Biochemist: The target is the probable lipoprotein LppE from Mycobacterium tuberculosis: CGQAQTVPRKAARLTIDGVTHTTRPATCSQEHSYRTIDIRNHDSTVQAVVLLSGDRVIPQWVKIRNVDGFNGSFWHGGVGNARADRARNTYTVAGSAYGISSKKPNTVVSTDFNILAEC

The starting minibinder is: SNYSAAEKAEMENLRIRMINIVDALQDIQLKIIKKQDAEKEYKKAMREALKLIKKIKKAIKRGDYVGMLKDILKKLKRLVKILKKLKKMMDN

Modelled complex:
Amino acid sequence: CGQAQTVPRKAARLTIDGVTHTTRPATCSQEHSYRTIDIRNHDSTVQAVVLLSGDRVIPQWVKIRNVDGFNGSFWHGGVGNARADRARNTYTVAGSAYGISSKKPNTVVSTDFNILAEC
Amino acid sequence: SNYSAAEKAEMENLRIRMINIVDALQDIQLKIIKKQDAEKEYKKAMREALKLIKKIKKAIKRGDYVGMLKDILKKLKRLVKILKKLKKMMDN
């Protein structure tokens, strides 16, 4: 979404390592066929980028920063895994991110994520 | 795996450095999508990836932690291929 909205969008939902956060609505942008979904919850951020190809939604990356002390990433073809879907203006992006928890900063973990957001 | 705590910590440090390269790749890709210059970031990320690959290859030749290092090396080589693809996109 790059235009002003007259109807409020629904809150976004982030589930990281089984813990669900309900956040303010996502901020979305579009560059060519790439949809960027940015979610902020206090000092935490999650960015999901998907490639829109016809009816297909191909997740490109998810960057998780400071969600319950976890920093991690999914990157298509590199680390982690994900799948994405769209129904009208609602996106789901779910998978596993490789990252580091501040509670154990010397240990790499694979952490499940589920993102639900309206654009 | 029957690796010592010190060996596990060393392996995790290598994985952390790999994750930092992934973070840089995500930033580079976003800049390319937005048609912004990412040449400095590309050069830095490629230098770090190649340096890490060289370090891991030397450790494998010495026989150090071979199984764990081969997995990390495989992932790093894949990241280098992706970096080269991003460079071609920047040049077009």

Structural biologist: Every structure and binding effect here is computed, not measured.

Biochemist: In the binder's first helix, Q26 touches target W61 and W75 and hydrogen-bonds to S73 and the F74 backbone. Gain, loss or no change from Q26L?

Structural biologist: No change is predicted, so the starting design remains the baseline. Leucine keeps both tryptophan contacts and gives up the hydrogen bonds. Perhaps those bonds add little, or nonpolar contact makes up for them.

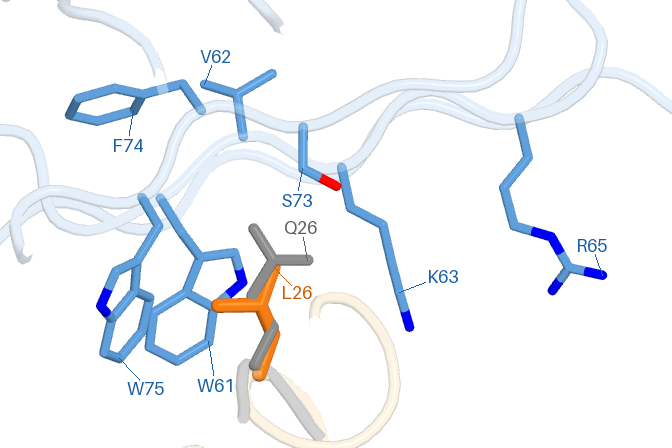
Q26L near target W61, S73, F74 and W75, with the old side chain gray, the new one orange and target residues blue. The close-ups each come from a single predicted structure, whose polar contacts are dashed; the discussion ignores those that don't recur across predictions.

Biochemist: On the same helix, I19 meets target Y98, G99 and V108, and L25 meets target W75. Tell me whether I19V+L25M affects binding.

Structural biologist: It doesn't appear to in the predictions, and neither edit is kept. The shorter valine loses target G99 but retains Y98 and V108, while methionine still reaches W75. Both remain hydrophobic, which may explain the tolerance.

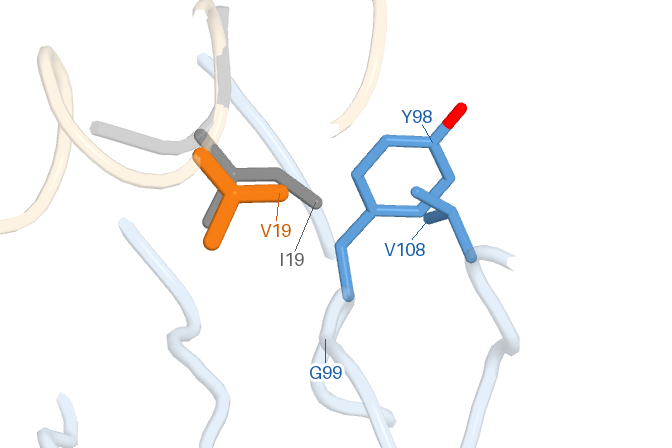
I19V beside target Y98, G99 and V108.

Biochemist: A turn earlier, binder R15 rests against target V108. What happens to binding with R15I?

Structural biologist: Predicted binding improves, and R15I joins the baseline. Isoleucine touches target I100, N106 and T107 as well as V108, and binder K8 and M11 now reach target N106. A compact hydrophobic side chain probably suits this partly nonpolar patch better than a long, charged one.

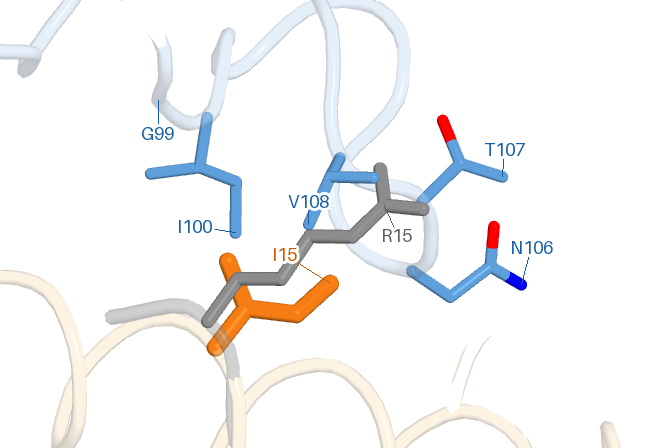
R15I near target I100, N106, T107 and V108, with the old binder laid onto the new pose.

Biochemist: In the binder's third helix, R78 lies against target G77 and G78, hydrogen-bonding to the latter's backbone. Is binding gained or reduced with R78Q?

Structural biologist: Neither; it's predicted to be about the same, so R78 stays. Glutamine bonds to the target's G77 backbone instead, suggesting that this loop doesn't need a positively charged partner.

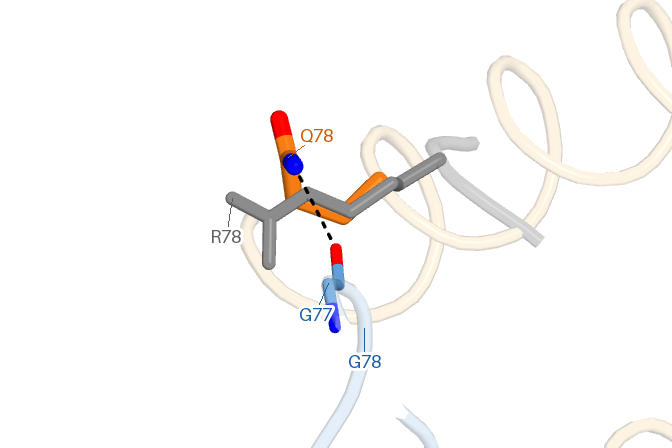
R78Q beside target G77 and G78.

Biochemist: Back on the first helix, L30 touches target W61. Does L30Y strengthen the binder's hold?

Structural biologist: Yes, predicted binding strengthens greatly, and L30Y is carried forward. Tyrosine keeps the W61 contact and adds hydrogen bonds to target T36 and Q47. It seems to match a mixed surface, offering a ring to the tryptophan and a hydroxyl to the polar residues alongside.

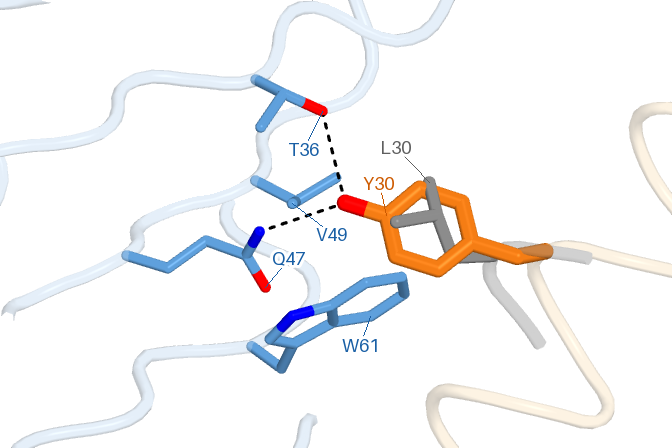
L30Y among target T36, Q47, V49 and W61.

Biochemist: Midway along that helix, D23 forms a salt bridge with target R65. Gain, loss or no change from D23S?

Structural biologist: A large predicted loss, so D23 stays. Serine hydrogen-bonds to target K63 and R65, but a neutral hydroxyl is probably a poor substitute for a negative charge beside these basic residues. Binder Y30 also loses its bond to target Q47.

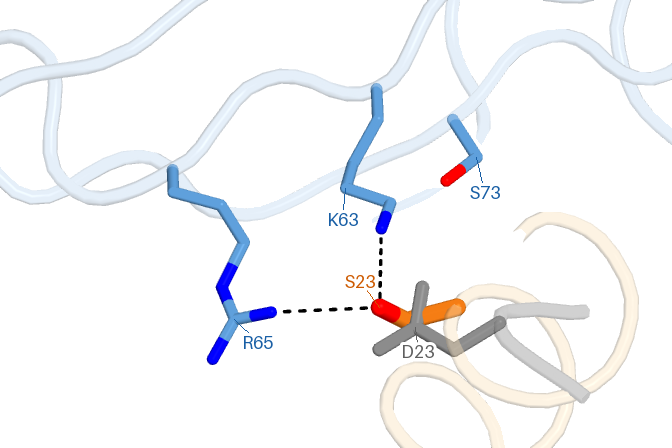
D23S near target K63, R65 and S73.

Biochemist: Binder Y30 has those bonds to target T36 and Q47, plus its W61 contact. Tell me whether Y30F affects binding.

Structural biologist: It seems to: modelled binding weakens sharply, and tyrosine is retained. Phenylalanine still touches W61 but cannot make either hydrogen bond. Since only the hydroxyl is removed, that group probably supplies much of tyrosine's advantage.

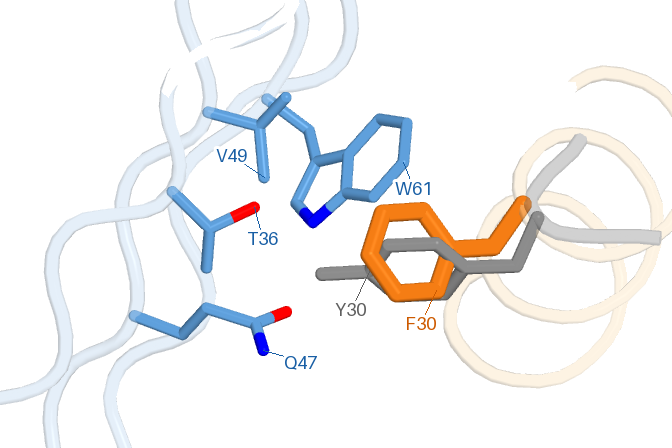
Y30F among target T36, Q47, V49 and W61.

Biochemist: E12, early in the binder's first helix, touches target P105, while I82 in the third touches target W75. What happens with E12L+I82S?

Structural biologist: Binding is expected to deteriorate, so both are dropped. Leucine contacts target I100 instead, and serine stays against W75, adding a hydrogen bond. Binder K8 and M11 lose target N106. A looser fit at that loop or less hydrophobic cover for W75 could be responsible, but the pair doesn't separate them.

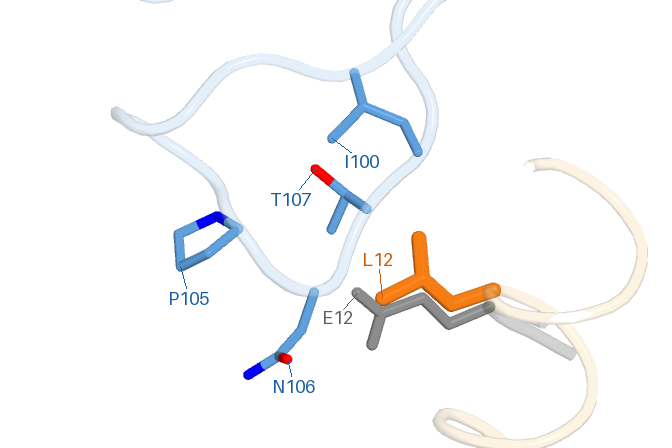
E12L near target I100, P105 and N106, with the old binder laid onto the new pose.

Biochemist: Take binder I82 alone, against target W75. Is binding gained or reduced with I82F?

Structural biologist: Reduced, by prediction, and isoleucine stays. Phenylalanine reaches target H76 and G77 as well as W75, but binder V22 and Q29 lose touch with that tryptophan. The larger ring may disturb how its neighbours fit around it.

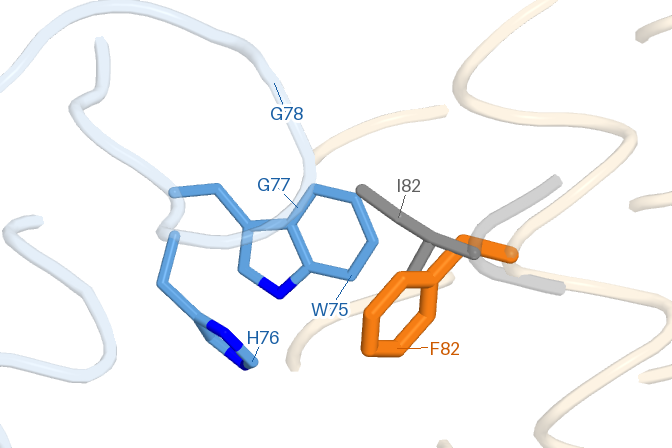
I82F beside target W75, H76, G77 and G78.

Biochemist: Binder Q26 now touches target W61, K63 and W75, and M68 in the third helix meets target T107 and V108. Does Q26Y+M68N strengthen the hold?

Structural biologist: No, predicted binding gets much weaker, and the baseline stands. The binder shifts, with tyrosine against target Y34 and W61, and asparagine keeping only V108. Crowding at position 26 and lost hydrophobic contact at 68 are both plausible causes.

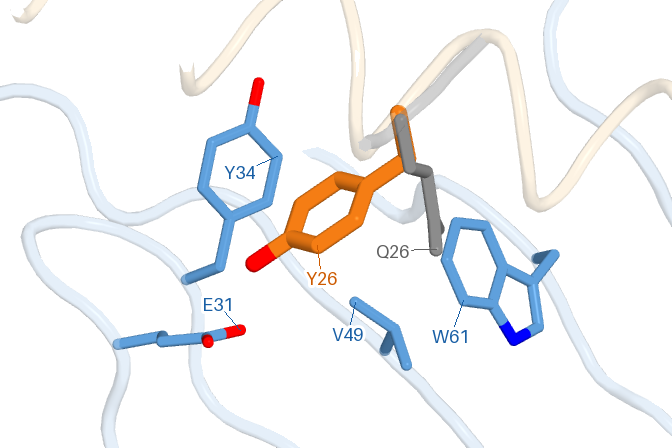
Q26Y near target E31, Y34, V49 and W61, with the old binder laid onto the new pose.

Biochemist: Binder D23 pairs with target R65, while binder Y30 engages target T36, Q47 and W61. Gain, loss or no change from D23S+Y30L?

Structural biologist: A predicted loss, so neither is kept. Serine bonds to target K63 and leucine touches W61, but the salt bridge and tyrosine's hydrogen bonds are gone, which likely accounts for it. The contacts don't explain why the drop is smaller than with D23S alone.

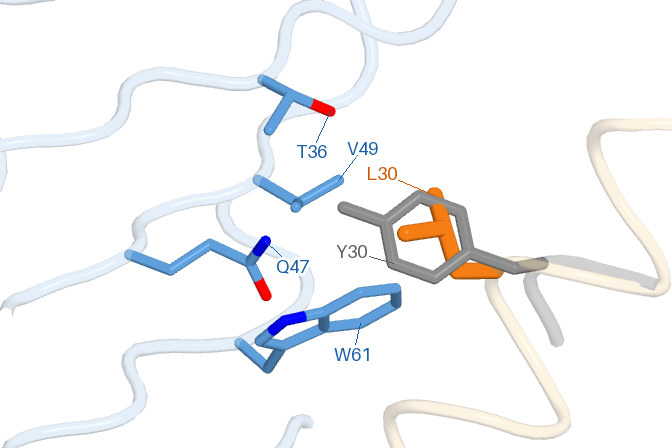
Y30L among target T36, Q47, V49 and W61.

Biochemist: On the binder's first helix, M18 touches target Y98, and Q29 hydrogen-bonds to target Y34 while lying against W61 and W75. Tell me whether M18F+Q29H affects binding.

Structural biologist: It seems to: computed binding weakens, and the pair is set aside. Phenylalanine adds target V79, and histidine keeps both tryptophans but loses the Y34 bond. Binder Y30 also loses its bonds to target T36 and Q47. Those polar losses may matter, though neither edit can be singled out.

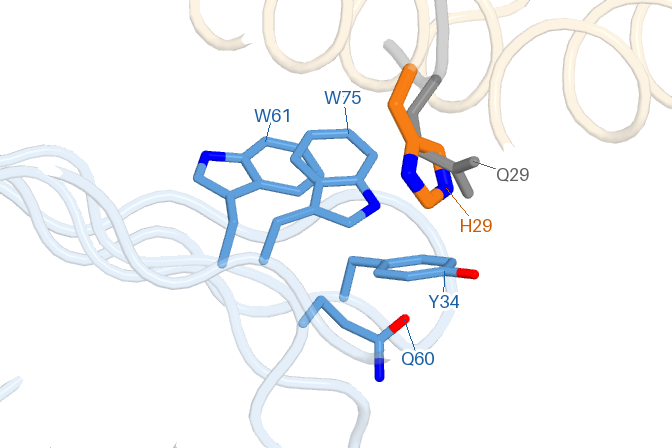
Q29H near target Y34, W61 and W75.

Biochemist: Return to binder E12, against target P105. What happens with E12V alone?

Structural biologist: Predicted binding deteriorates badly, so E12 stays. Valine touches target N106 instead, while binder M11, I15 and M18 lose target N106, T107 and Y98, respectively. Valine is short, branched and less favorable in a helix, so it may unsettle this whole stretch.

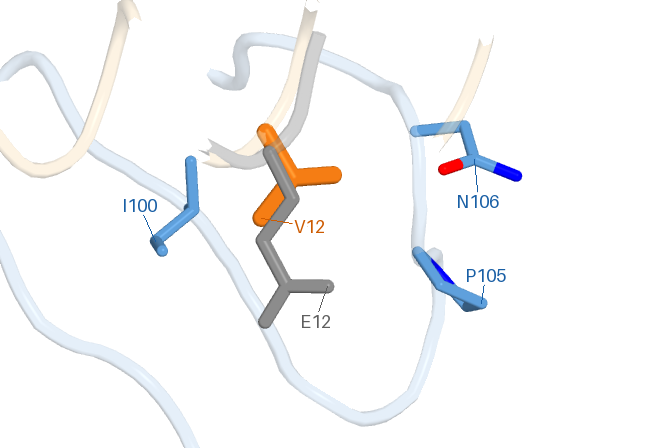
E12V beside target I100, P105 and N106.

Biochemist: Y65, in a binder loop, hydrogen-bonds to target N106. Is binding gained or reduced with Y65I?

Structural biologist: Greatly reduced in the prediction, and Y65 is retained. Isoleucine makes no consistent contact with the target. It has neither tyrosine's reach nor its hydroxyl, so the binder probably loses an attachment to the target's loop.

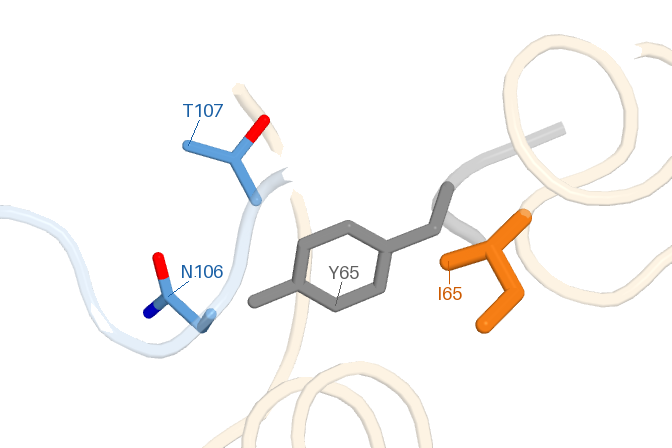
Y65I near target N106 and T107.

Biochemist: In the first helix, L25 touches target W75, and its neighbour Q26 touches target W61, K63 and W75. Does L25M+Q26S strengthen the binder's hold?

Structural biologist: Yes, it's predicted to, and both edits enter the baseline. Methionine stays against W75, while serine touches W61 and hydrogen-bonds to W75. A small polar residue beside a flexible hydrophobic one may fit these rings better. L25M makes no evident difference alongside I19V, but neither edit here is tried alone, so the credit belongs to the pair.

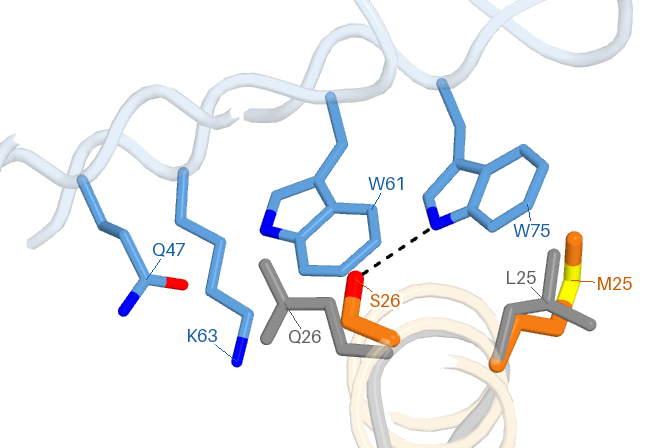
Q26S and L25M near target Q47, W61, K63 and W75.

Biochemist: K75, in the binder's third helix, lies against target V79 and Y98. Gain, loss or no change from K75W?

Structural biologist: A computed loss, so lysine stays. The new tryptophan touches target Y98 and G99, the binder changes position, and its K8 and M11 lose target N106. The rigid ring may not fit where a slender lysine does.

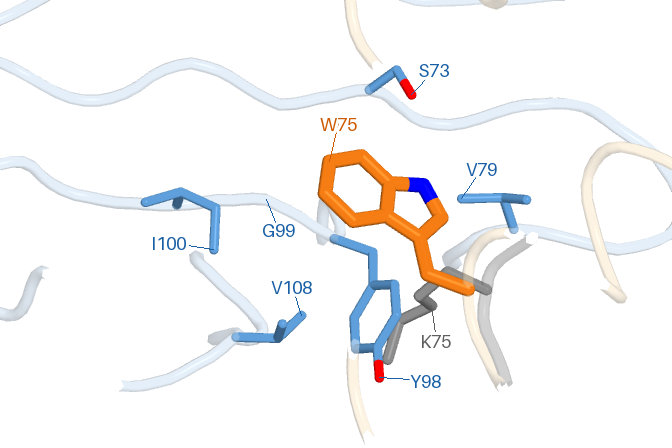
K75W near target V79, Y98 and G99, with the old binder laid onto the new pose.

Biochemist: On the first helix, E12 now touches target I100 and P105, and V22 touches target W75. Tell me whether E12R+V22M affects binding.

Structural biologist: It doesn't appear to; predicted binding is level and the baseline holds. Arginine touches target P105 and bonds to its backbone. Methionine reaches target S73, W75 and V79, and its own backbone bonds to W75. Losses elsewhere, including binder I15 against target T107, may offset these additions, or the edits may cancel each other.

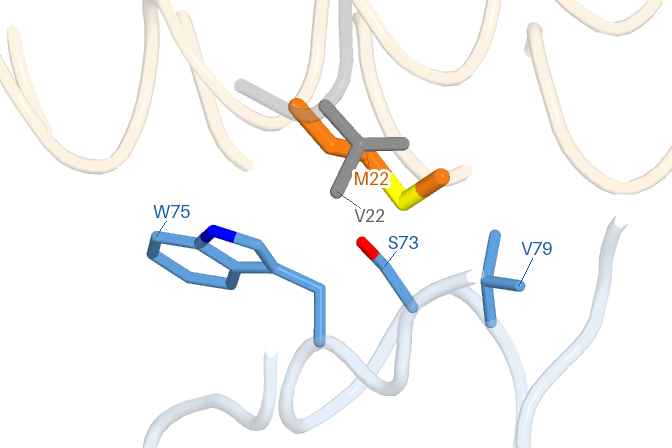
V22M beside target S73, W75 and V79.

Biochemist: With binder E12 still against target I100 and P105, what happens with E12Y?

Structural biologist: Binding is predicted to deteriorate, and glutamate stays. Tyrosine touches the same residues, but binder M11, I15 and D23 lose target N106, T107 and K63, respectively. Across the variants, position 12 seems to suit a flexible, charged side chain, though leucine and arginine are only seen with other edits.

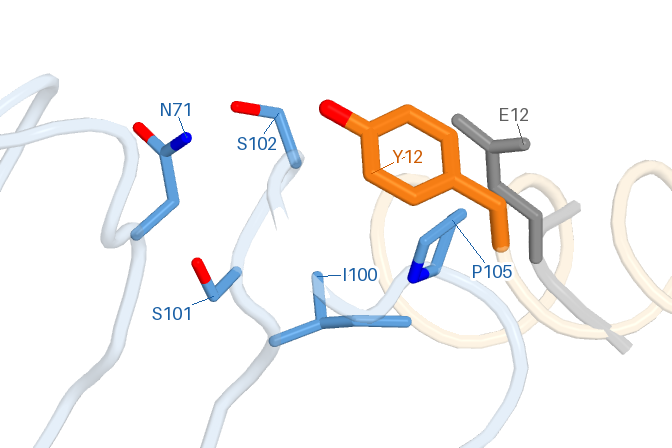
E12Y near target N71, I100 and P105.

Biochemist: Which design comes out best overall?

Structural biologist: The one carrying R15I+L25M+Q26S+L30Y, predicted to bind far better than the start, with a confidently modelled interface: SNYSAAEKAEMENLIIRMINIVDAMSDIQYKIIKKQDAEKEYKKAMREALKLIKKIKKAIKRGDYVGMLKDILKKLKRLVKILKKLKKMMDN

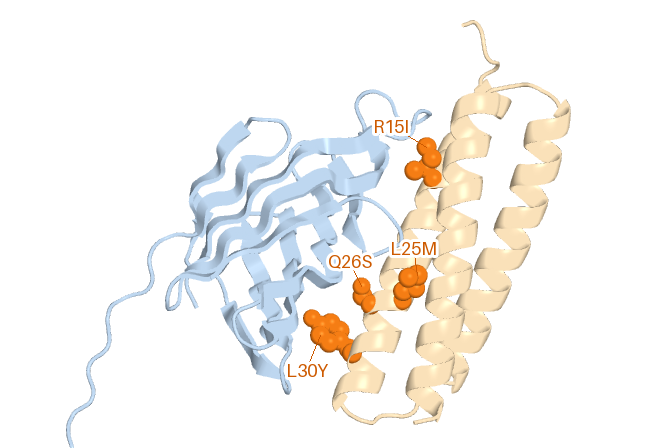
The final complex, with the target pale blue, the binder pale orange and side chains that differ from the start as orange spheres.

Biochemist: So what does this target want from a binder?

Structural biologist: The predictions favor a helix lying across the target's strands, with hydrophobic contact supported by well-placed polar groups. The clearest preferences on the binder are tyrosine at 30, whose hydroxyl reaches target T36 and Q47; a negative charge at 23, facing target R65; and tyrosine at 65, reaching target N106. They also favor a compact hydrophobic residue at 15 against target I100 and V108. Around target W61 and W75, they prefer methionine at 25 together with serine at 26, with isoleucine at 82 flanking W75.

The predictions argue against removing those tyrosine hydroxyls or the charge at 23, placing valine or tyrosine at 12, or introducing bulky rings at binder positions 75 and 82. Positions 19 and 78 look more tolerant of modest edits. An added contact is best judged alongside what it displaces elsewhere in the interface.